# Side-chain substitutions in a minibinder against an Actinomycetota methyltransferase domain protein

This site posed a mixed chemical problem: it was built largely from loops, with hydrophobic side chains lying among carboxylates and exposed backbone groups. A binder had to cover the greasy parts without leaving polar groups buried and unpaired. The target was a methyltransferase domain-containing protein from Actinomycetota, and the 77-residue minibinder met it with a helix, four strands and their connecting loops.

Target sequence: MQSPHAHHSPNDNVQHDHHDHGPREFDEAFWDARYGEKKRIWSGRPNPQLVTEAHGLPSGTALDVGCGEGADALWLAERGWHVTGVDISAVALARAAEHEQQQRENRGTAIPPVRWEHQDLTVWEPPTGTFDLVTAQYMHLPTAQREPLFRNLARAVVPGGTLLIVGHHPSDMQSGASRPDLPDLYFTAEDIVGLLDDGWEHRTIESRPREASGPDGATLAVADAVYRGRRRG

Starting binder sequence: MTPEEKRRLLAEVLREGRRRAREIAASPDREPPSTFEFVDDGELMIGHVFRAKDGRVLLQMFPADDPRDSYLIFFDF

The predicted pose of the binder on its target:
Amino acid sequence: MQSPHAHHSPNDNVQHDHHDHGPREFDEAFWDARYGEKKRIWSGRPNPQLVTEAHGLPSGTALDVGCGEGADALWLAERGWHVTGVDISAVALARAAEHEQQQRENRGTAIPPVRWEHQDLTVWEPPTGTFDLVTAQYMHLPTAQREPLFRNLARAVVPGGTLLIVGHHPSDMQSGASRPDLPDLYFTAEDIVGLLDDGWEHRTIESRPREASGPDGATLAVADAVYRGRRRG
Amino acid sequence: MTPEEKRRLLAEVLREGRRRAREIAASPDREPPSTFEFVDDGELMIGHVFRAKDGRVLLQMFPADDPRDSYLIFFDF
Repeated sequence: MQSPHAHHSPNDNVQHDHHDHGPREFDEAFWDARYGEKKRIWSGRPNPQLVTEAHGLPSGTALDVGCGEGADALWLAERGWHVTGVDISAVALARAAEHEQQQRENRGTAIPPVRWEHQDLTVWEPPTGTFDLVTAQYMHLPTAQREPLFRNLARAVVPGGTLLIVGHHPSDMQSGASRPDLPDLYFTAEDIVGLLDDGWEHRTIESRPREASGPDGATLAVADAVYRGRRRG
Repeated sequence: MTPEEKRRLLAEVLREGRRRAREIAASPDREPPSTFEFVDDGELMIGHVFRAKDGRVLLQMFPADDPRDSYLIFFDF
């Protein structure tokens, strides 16, 4: 009856107090349509910094923290990693499981299954000394929640294993990119070094430049904070 | 957008997120997740307010086309 991406028919044109840039509430059907438009375009591409930093690592067990809809976790699984993907959003994990099912239908069942876990990342303590790779990609938390979490992530790495943490660099707040001006949510690779003891060998400590698309298709200069370390012995 | 306009938008987003979080916190057995949208310098953003597994309520902000790229804000009530 209705168009696939239309709002509820009776209420599609109702405007509340604001019709400009301010926040507004939409019903469940609106979000289903908007997310449905994105489903057909989900790229499945891993974050480039994950690929750059992890492609040379021997596979083993991996923890992907803030895994979202699963692109990074599935990239790792396809390369033989036994992945646990953890996210604070149950909705994101449901979509990750759907993407996994499609991958298995397309690529066969030899790929290790991913364990999807719904966890509050700020109170969750991953098992210590368990993972050959622990990674967190673009998960921006206030300092009070971030520092305990990242220390717990470090403790989850086996001796000889890898910690890989990537986020938008704080300089992005001045780049023109859509980055909230909430400085407490950002960190540098040097901040990560400051959380770790001398049991870590730091392999990558970088503000890594890259380009992003801005408004009107303009190219914006942005940077990632990239930390990779190996737990000694 | 000017820096002042971005600051004003962020303040409105946080105010709206807090309002929705308070409603969710007050109704532990029945609250669905609550979502809204906003535009930051031409980019469509989602604000998703929900209860985490441990019972705390948070606002997650992310670009509509990339929910992996997220910012999480917790509220004290």

All the structures came from modelling, and the effects on binding were computed from them rather than measured. Each round was compared with the parent sequence, meaning the best design so far, and only predicted improvements were carried forward. All substitutions were in the binder.

## Round 1: Val39 to Ala

Changing Val39 to Ala in the first strand was predicted to improve binding, and the variant became the parent sequence. Valine had only grazed the target's His21, and alanine made no lasting contact. The binder's Arg20 also stopped resting against target Glu25, so the contacts did not explain the gain.

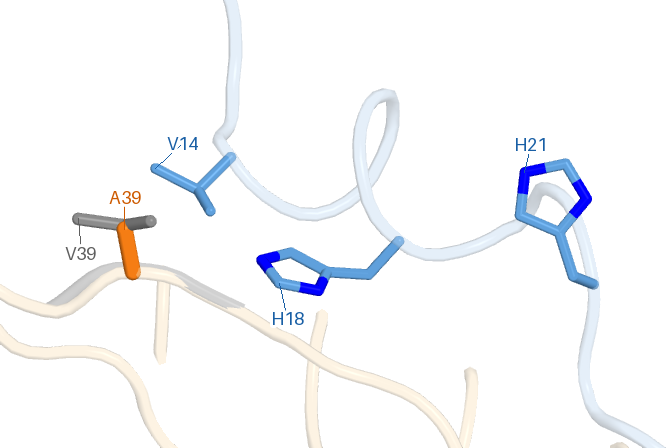
Val39 to Ala, with the old side chain gray, the new one orange, and target residues Val14, His18 and His21 blue. Here and below, any dashes link polar atoms that lie close in one sampled model; the text counts only contacts that most of the models share.

## Round 2: Leu10 to Tyr

With Leu10 changed to Tyr in the helix, the design was predicted to bind more tightly, and the substitution was kept. Leucine had lain against target Asp181 and Leu182, and tyrosine added Pro180. Aromatic rings stack well on proline, which may explain the benefit. The binder's Lys6 and Leu14 also engaged this loop, although its Met61 left Pro180.

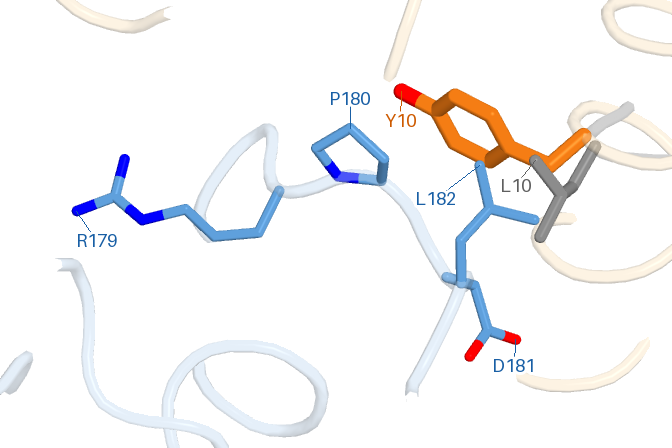
Leu10 to Tyr beside target Arg179, Pro180, Asp181 and Leu182.

## Round 3: Glu43 to Gln

Glu43 to Gln, in the second strand, left predicted binding about the same. Both residues touched and hydrogen-bonded to target Ser178, suggesting that this contact did not need a negative charge.

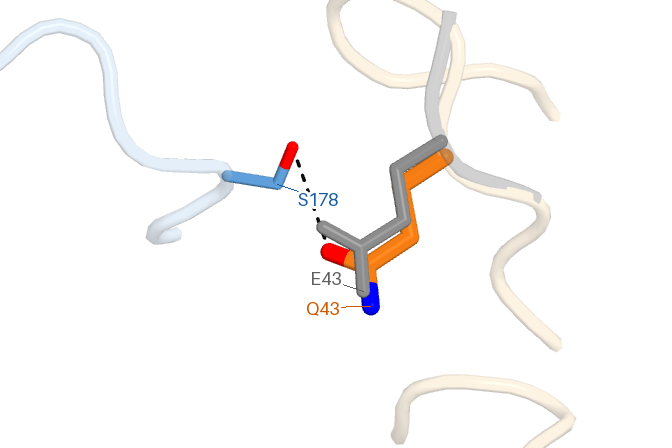
Glu43 to Gln with target Ser178.

## Round 4: Ala39 to Val and Asp41 to Ser

Returning Ala39 to Val while changing loop residue Asp41 to Ser outperformed the parent sequence in silico, and both were carried forward. Position 39 still had no stable partner. Serine, like aspartate, brushed target Gly176 and Pro215, and it also grazed Ala177. The binder's Lys6 gained a hydrogen bond to the backbone of target Arg179, while Glu43 lost its bond to target Ser178. The earlier preference for Ala39 hinted that serine was responsible, but it was never tried alone.

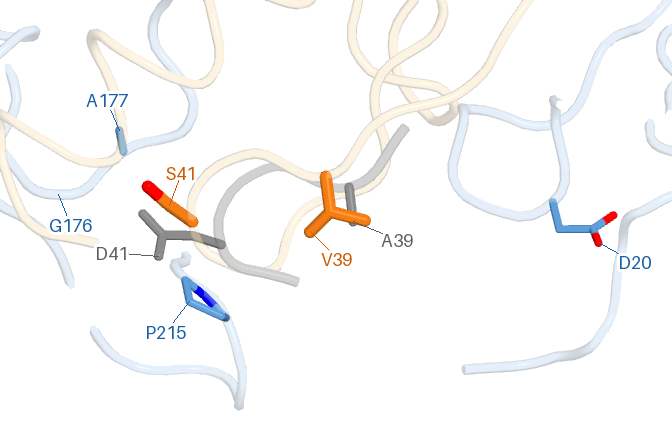
Asp41 to Ser and Ala39 to Val with target Asp20, Gly176, Ala177 and Pro215.

## Round 5: Phe62 to Ser

The model found little difference when Phe62 was changed to Ser in the third strand. The binder shifted on the target, but neither side chain made a persistent contact with it.

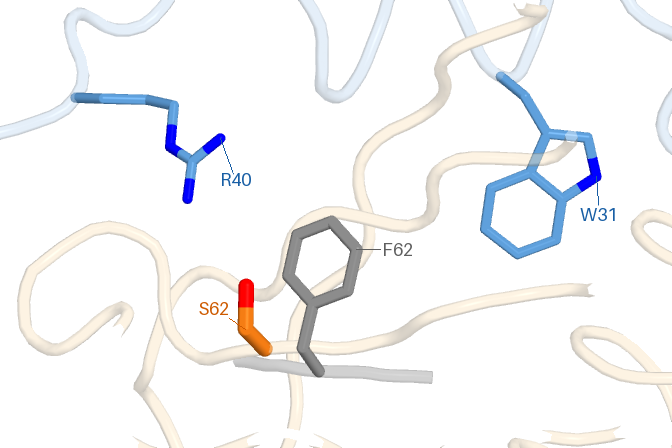
Phe62 to Ser with target Trp31 and Arg40.

## Round 6: Lys6 to Tyr

Lys6 to Tyr, in the helix, was predicted to impair binding severely. Lysine had hydrogen-bonded to the target backbone at Ala177 and Arg179 while lying against Asp181. Tyrosine kept the Arg179 and Asp181 contacts but lost Ala177. A flexible, positive side chain probably suited these carbonyls and the nearby carboxylate better than a bulky neutral ring.

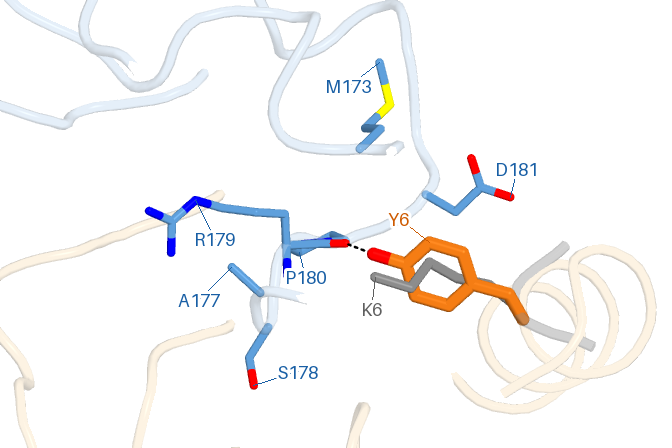
Lys6 to Tyr with target Met173 and Ala177 through Asp181.

## Round 7: Lys6 to Asn and Phe50 to Val

Combining Lys6 to Asn with Phe50 to Val, in the second strand, made the design less likely to bind, by the model. Asparagine hydrogen-bonded to the target backbone at Arg179 and Asp181, but gave up Ala177 and the positive charge. Valine touched target Ser89, whereas phenylalanine had covered Ile88. A new salt bridge from binder Arg7 to target Asp181 apparently did not compensate, and either substitution could have caused the decline.

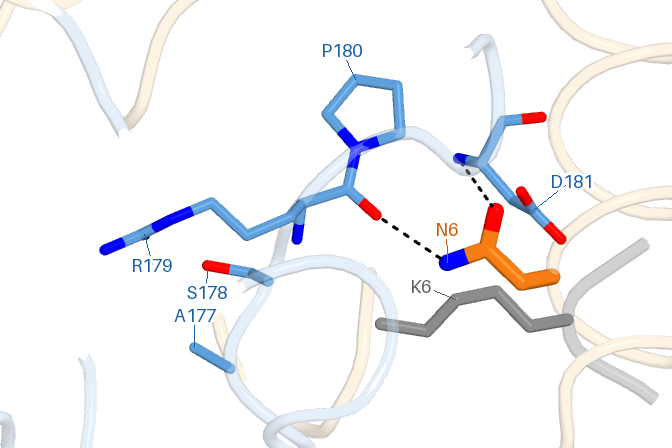
Lys6 to Asn with target Ala177 through Asp181.

## Round 8: Tyr10 to Ile

Changing Tyr10 to Ile roughly matched the parent sequence in silico, so tyrosine stayed. Isoleucine lost target Asp181 but held Pro180 and Leu182. Since leucine had missed Pro180, reaching that proline may have mattered more than aromaticity.

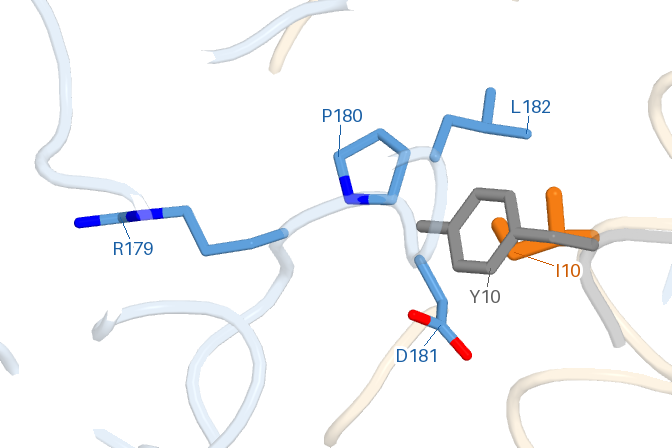
Tyr10 to Ile beside target Arg179 through Leu182.

## Round 9: Tyr10 to Leu and Arg20 to Asp

The variant with two helix substitutions, Tyr10 to Leu and Arg20 to Asp, was predicted to bind more weakly. Leucine again missed target Pro180, and aspartate lost arginine's glancing contacts with target Pro23 and Glu25. The binder moved, and its Lys6 and Leu14 lost contacts too. This agreed with round 2, although placing an acid near Glu25 may also have contributed.

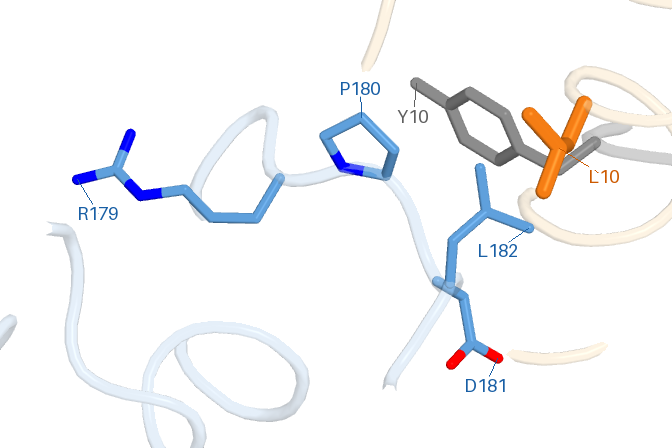
Tyr10 to Leu beside target Arg179 through Leu182.

## Round 10: Leu14 to Pro

Leu14 to Pro had no clear effect on predicted binding. Proline kept the contact with target Leu182, while binder Ile73 slipped off target Leu185. Proline usually destabilizes a helix, so this tolerance deserved caution.

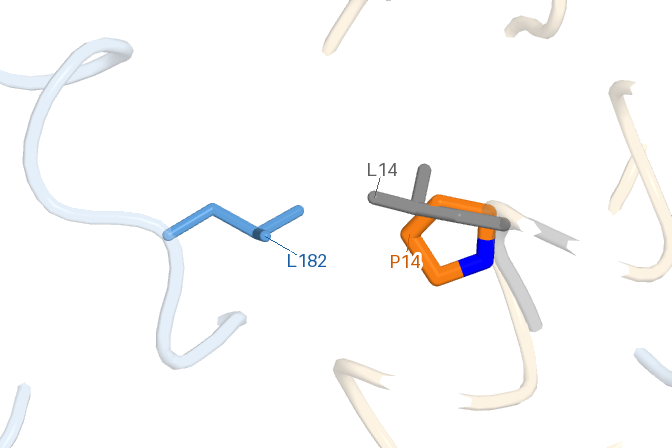
Leu14 to Pro with target Leu182.

## Round 11: Phe74 to Asp

Weaker binding was predicted for Phe74 to Asp, in the fourth strand. The ring had nestled among target Ile88, Thr122, Leu141 and Gln145, whereas aspartate only skimmed Gln145. The binder shifted, and its Ala52 also left Ile88. A short, charged side chain was probably a poor cover for this largely nonpolar patch.

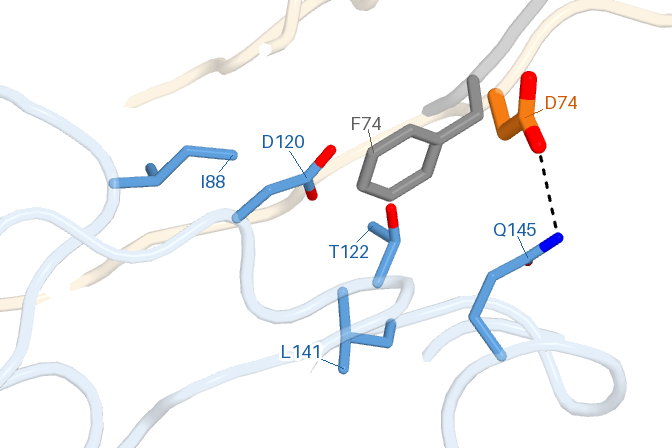
Phe74 to Asp with target Ile88, Asp120, Thr122, Leu141 and Gln145.

## Round 12: Pro33 to Lys and Glu37 to Ser

Together, Pro33 to Lys in a loop and Glu37 to Ser in the first strand left the design about as likely to bind, by the model. Lysine grazed target Val91, where proline had lacked a partner. Serine replaced glutamate's faint contact with target Pro23 by a main-chain hydrogen bond to Arg24. Binder Ala52 and Phe74 both left target Ile88, so gains and losses may have cancelled.

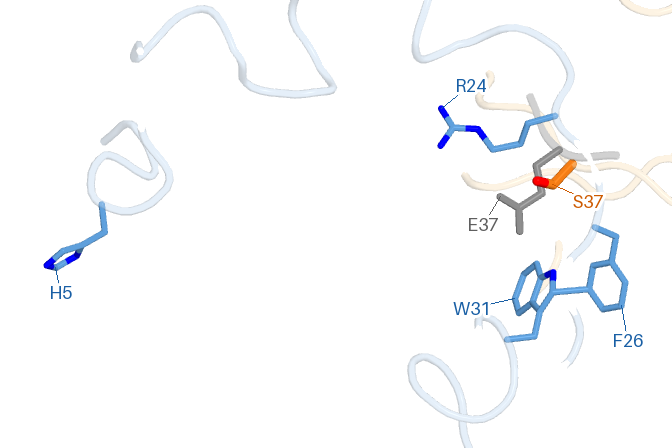
Glu37 to Ser with target His5, Arg24, Phe26 and Trp31.

## Round 13: Arg19 to Asn

Predicted binding held about level with Arg19 to Asn, in the helix. The salt bridge to target Glu25 disappeared, the binder repositioned, and its Pro33 met target Phe26. Surface salt bridges compete with water, so this one may have contributed little.

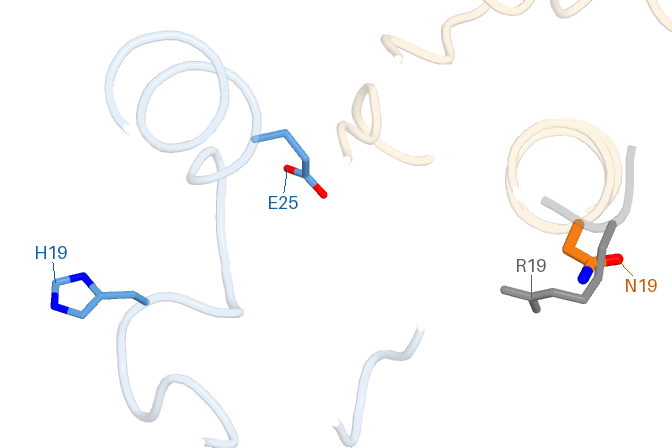
Arg19 to Asn with target His19 and Glu25.

## Round 14: Pro33 to Thr

Pro33 to Thr was essentially neutral in silico. This loop position went from no regular contact to a light touch on target Phe26, presumably too little to matter.

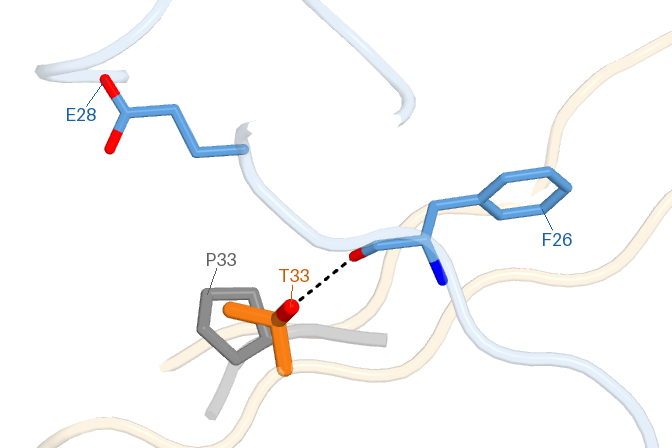
Pro33 to Thr with target Phe26 and Glu28.

## Round 15: Asp69 to Ile and Ser70 to Phe

The adjacent loop substitutions Asp69 to Ile and Ser70 to Phe were predicted neither to improve nor to impair binding appreciably. Isoleucine gave up a hydrogen bond to target His168 but rested against both His168 and Tyr138. Phenylalanine added target Met139 and preserved the main-chain hydrogen bonds to Tyr138 and His140. Binder Leu58 and Phe74 lost target Ile88, possibly offsetting the added packing.

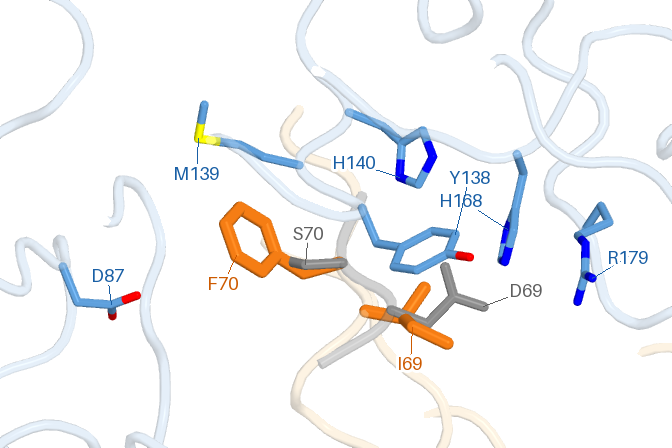
Ser70 to Phe and Asp69 to Ile with target Tyr138, Met139, His140 and His168.

## Round 16: Thr35 to Trp

Thr35 to Trp, in the first strand, performed much like the parent sequence in silico. Tryptophan kept threonine's contact with target Trp31 and also reached target Tyr35. The contacts did not explain why the extra packing brought no benefit.

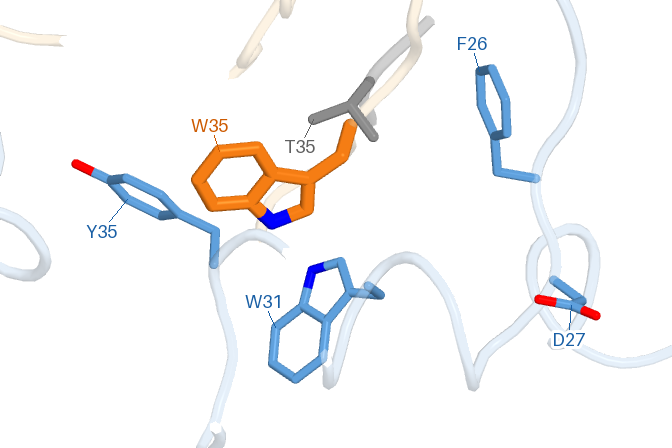
Thr35 to Trp with target Phe26, Asp27, Trp31 and Tyr35.

## The resulting design: Leu10 to Tyr and Asp41 to Ser

The best design was the one from round 4, predicted to bind far more tightly than the start and with a confidently modelled interface. With Val39 restored, it differed from the start only at Tyr10 and Ser41.

Final binder sequence: MTPEEKRRLYAEVLREGRRRAREIAASPDREPPSTFEFVDSGELMIGHVFRAKDGRVLLQMFPADDPRDSYLIFFDF

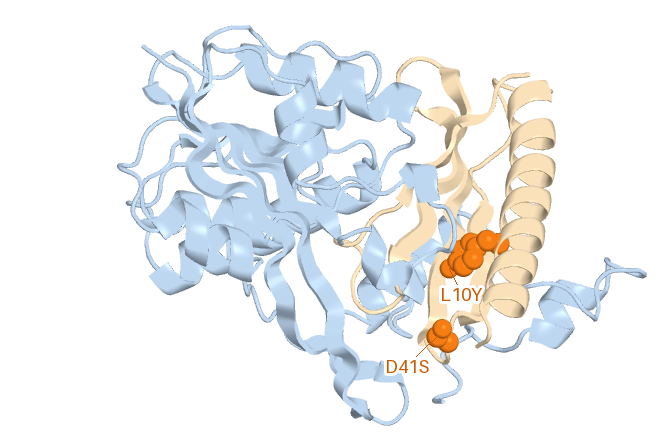
The whole final complex, with the target pale blue, the binder pale orange, and the side chains that differ from the start as orange spheres.

## What this target wanted from a binder

The predictions favored a helix fitted closely to the target loop from Ala177 to Leu182. That meant lysine at binder position 6 to meet the backbone carbonyls, and a side chain at position 10 that reached Pro180, such as tyrosine or isoleucine. Small, neutral Ser41 was favored nearby, at least together with Val39.

On the sheet, the predictions favored hydrophobic Phe74 over target Ile88 and Leu141, with binder Phe50, Ala52 and Leu58 also covering Ile88. Binder Ser70 and Leu72 paired with the target backbone around His140, and Tyr71 lay against target His140, Pro180, Leu185 and Tyr186, although positions 71 and 72 were never varied.

The changes to avoid, by the model, were tyrosine at position 6, leucine at 10, aspartate at 74, and the combination of Asn6 with Val50. Positions 19, 33, 35, 43 and 62 tolerated the substitutions tried, with no predicted gain.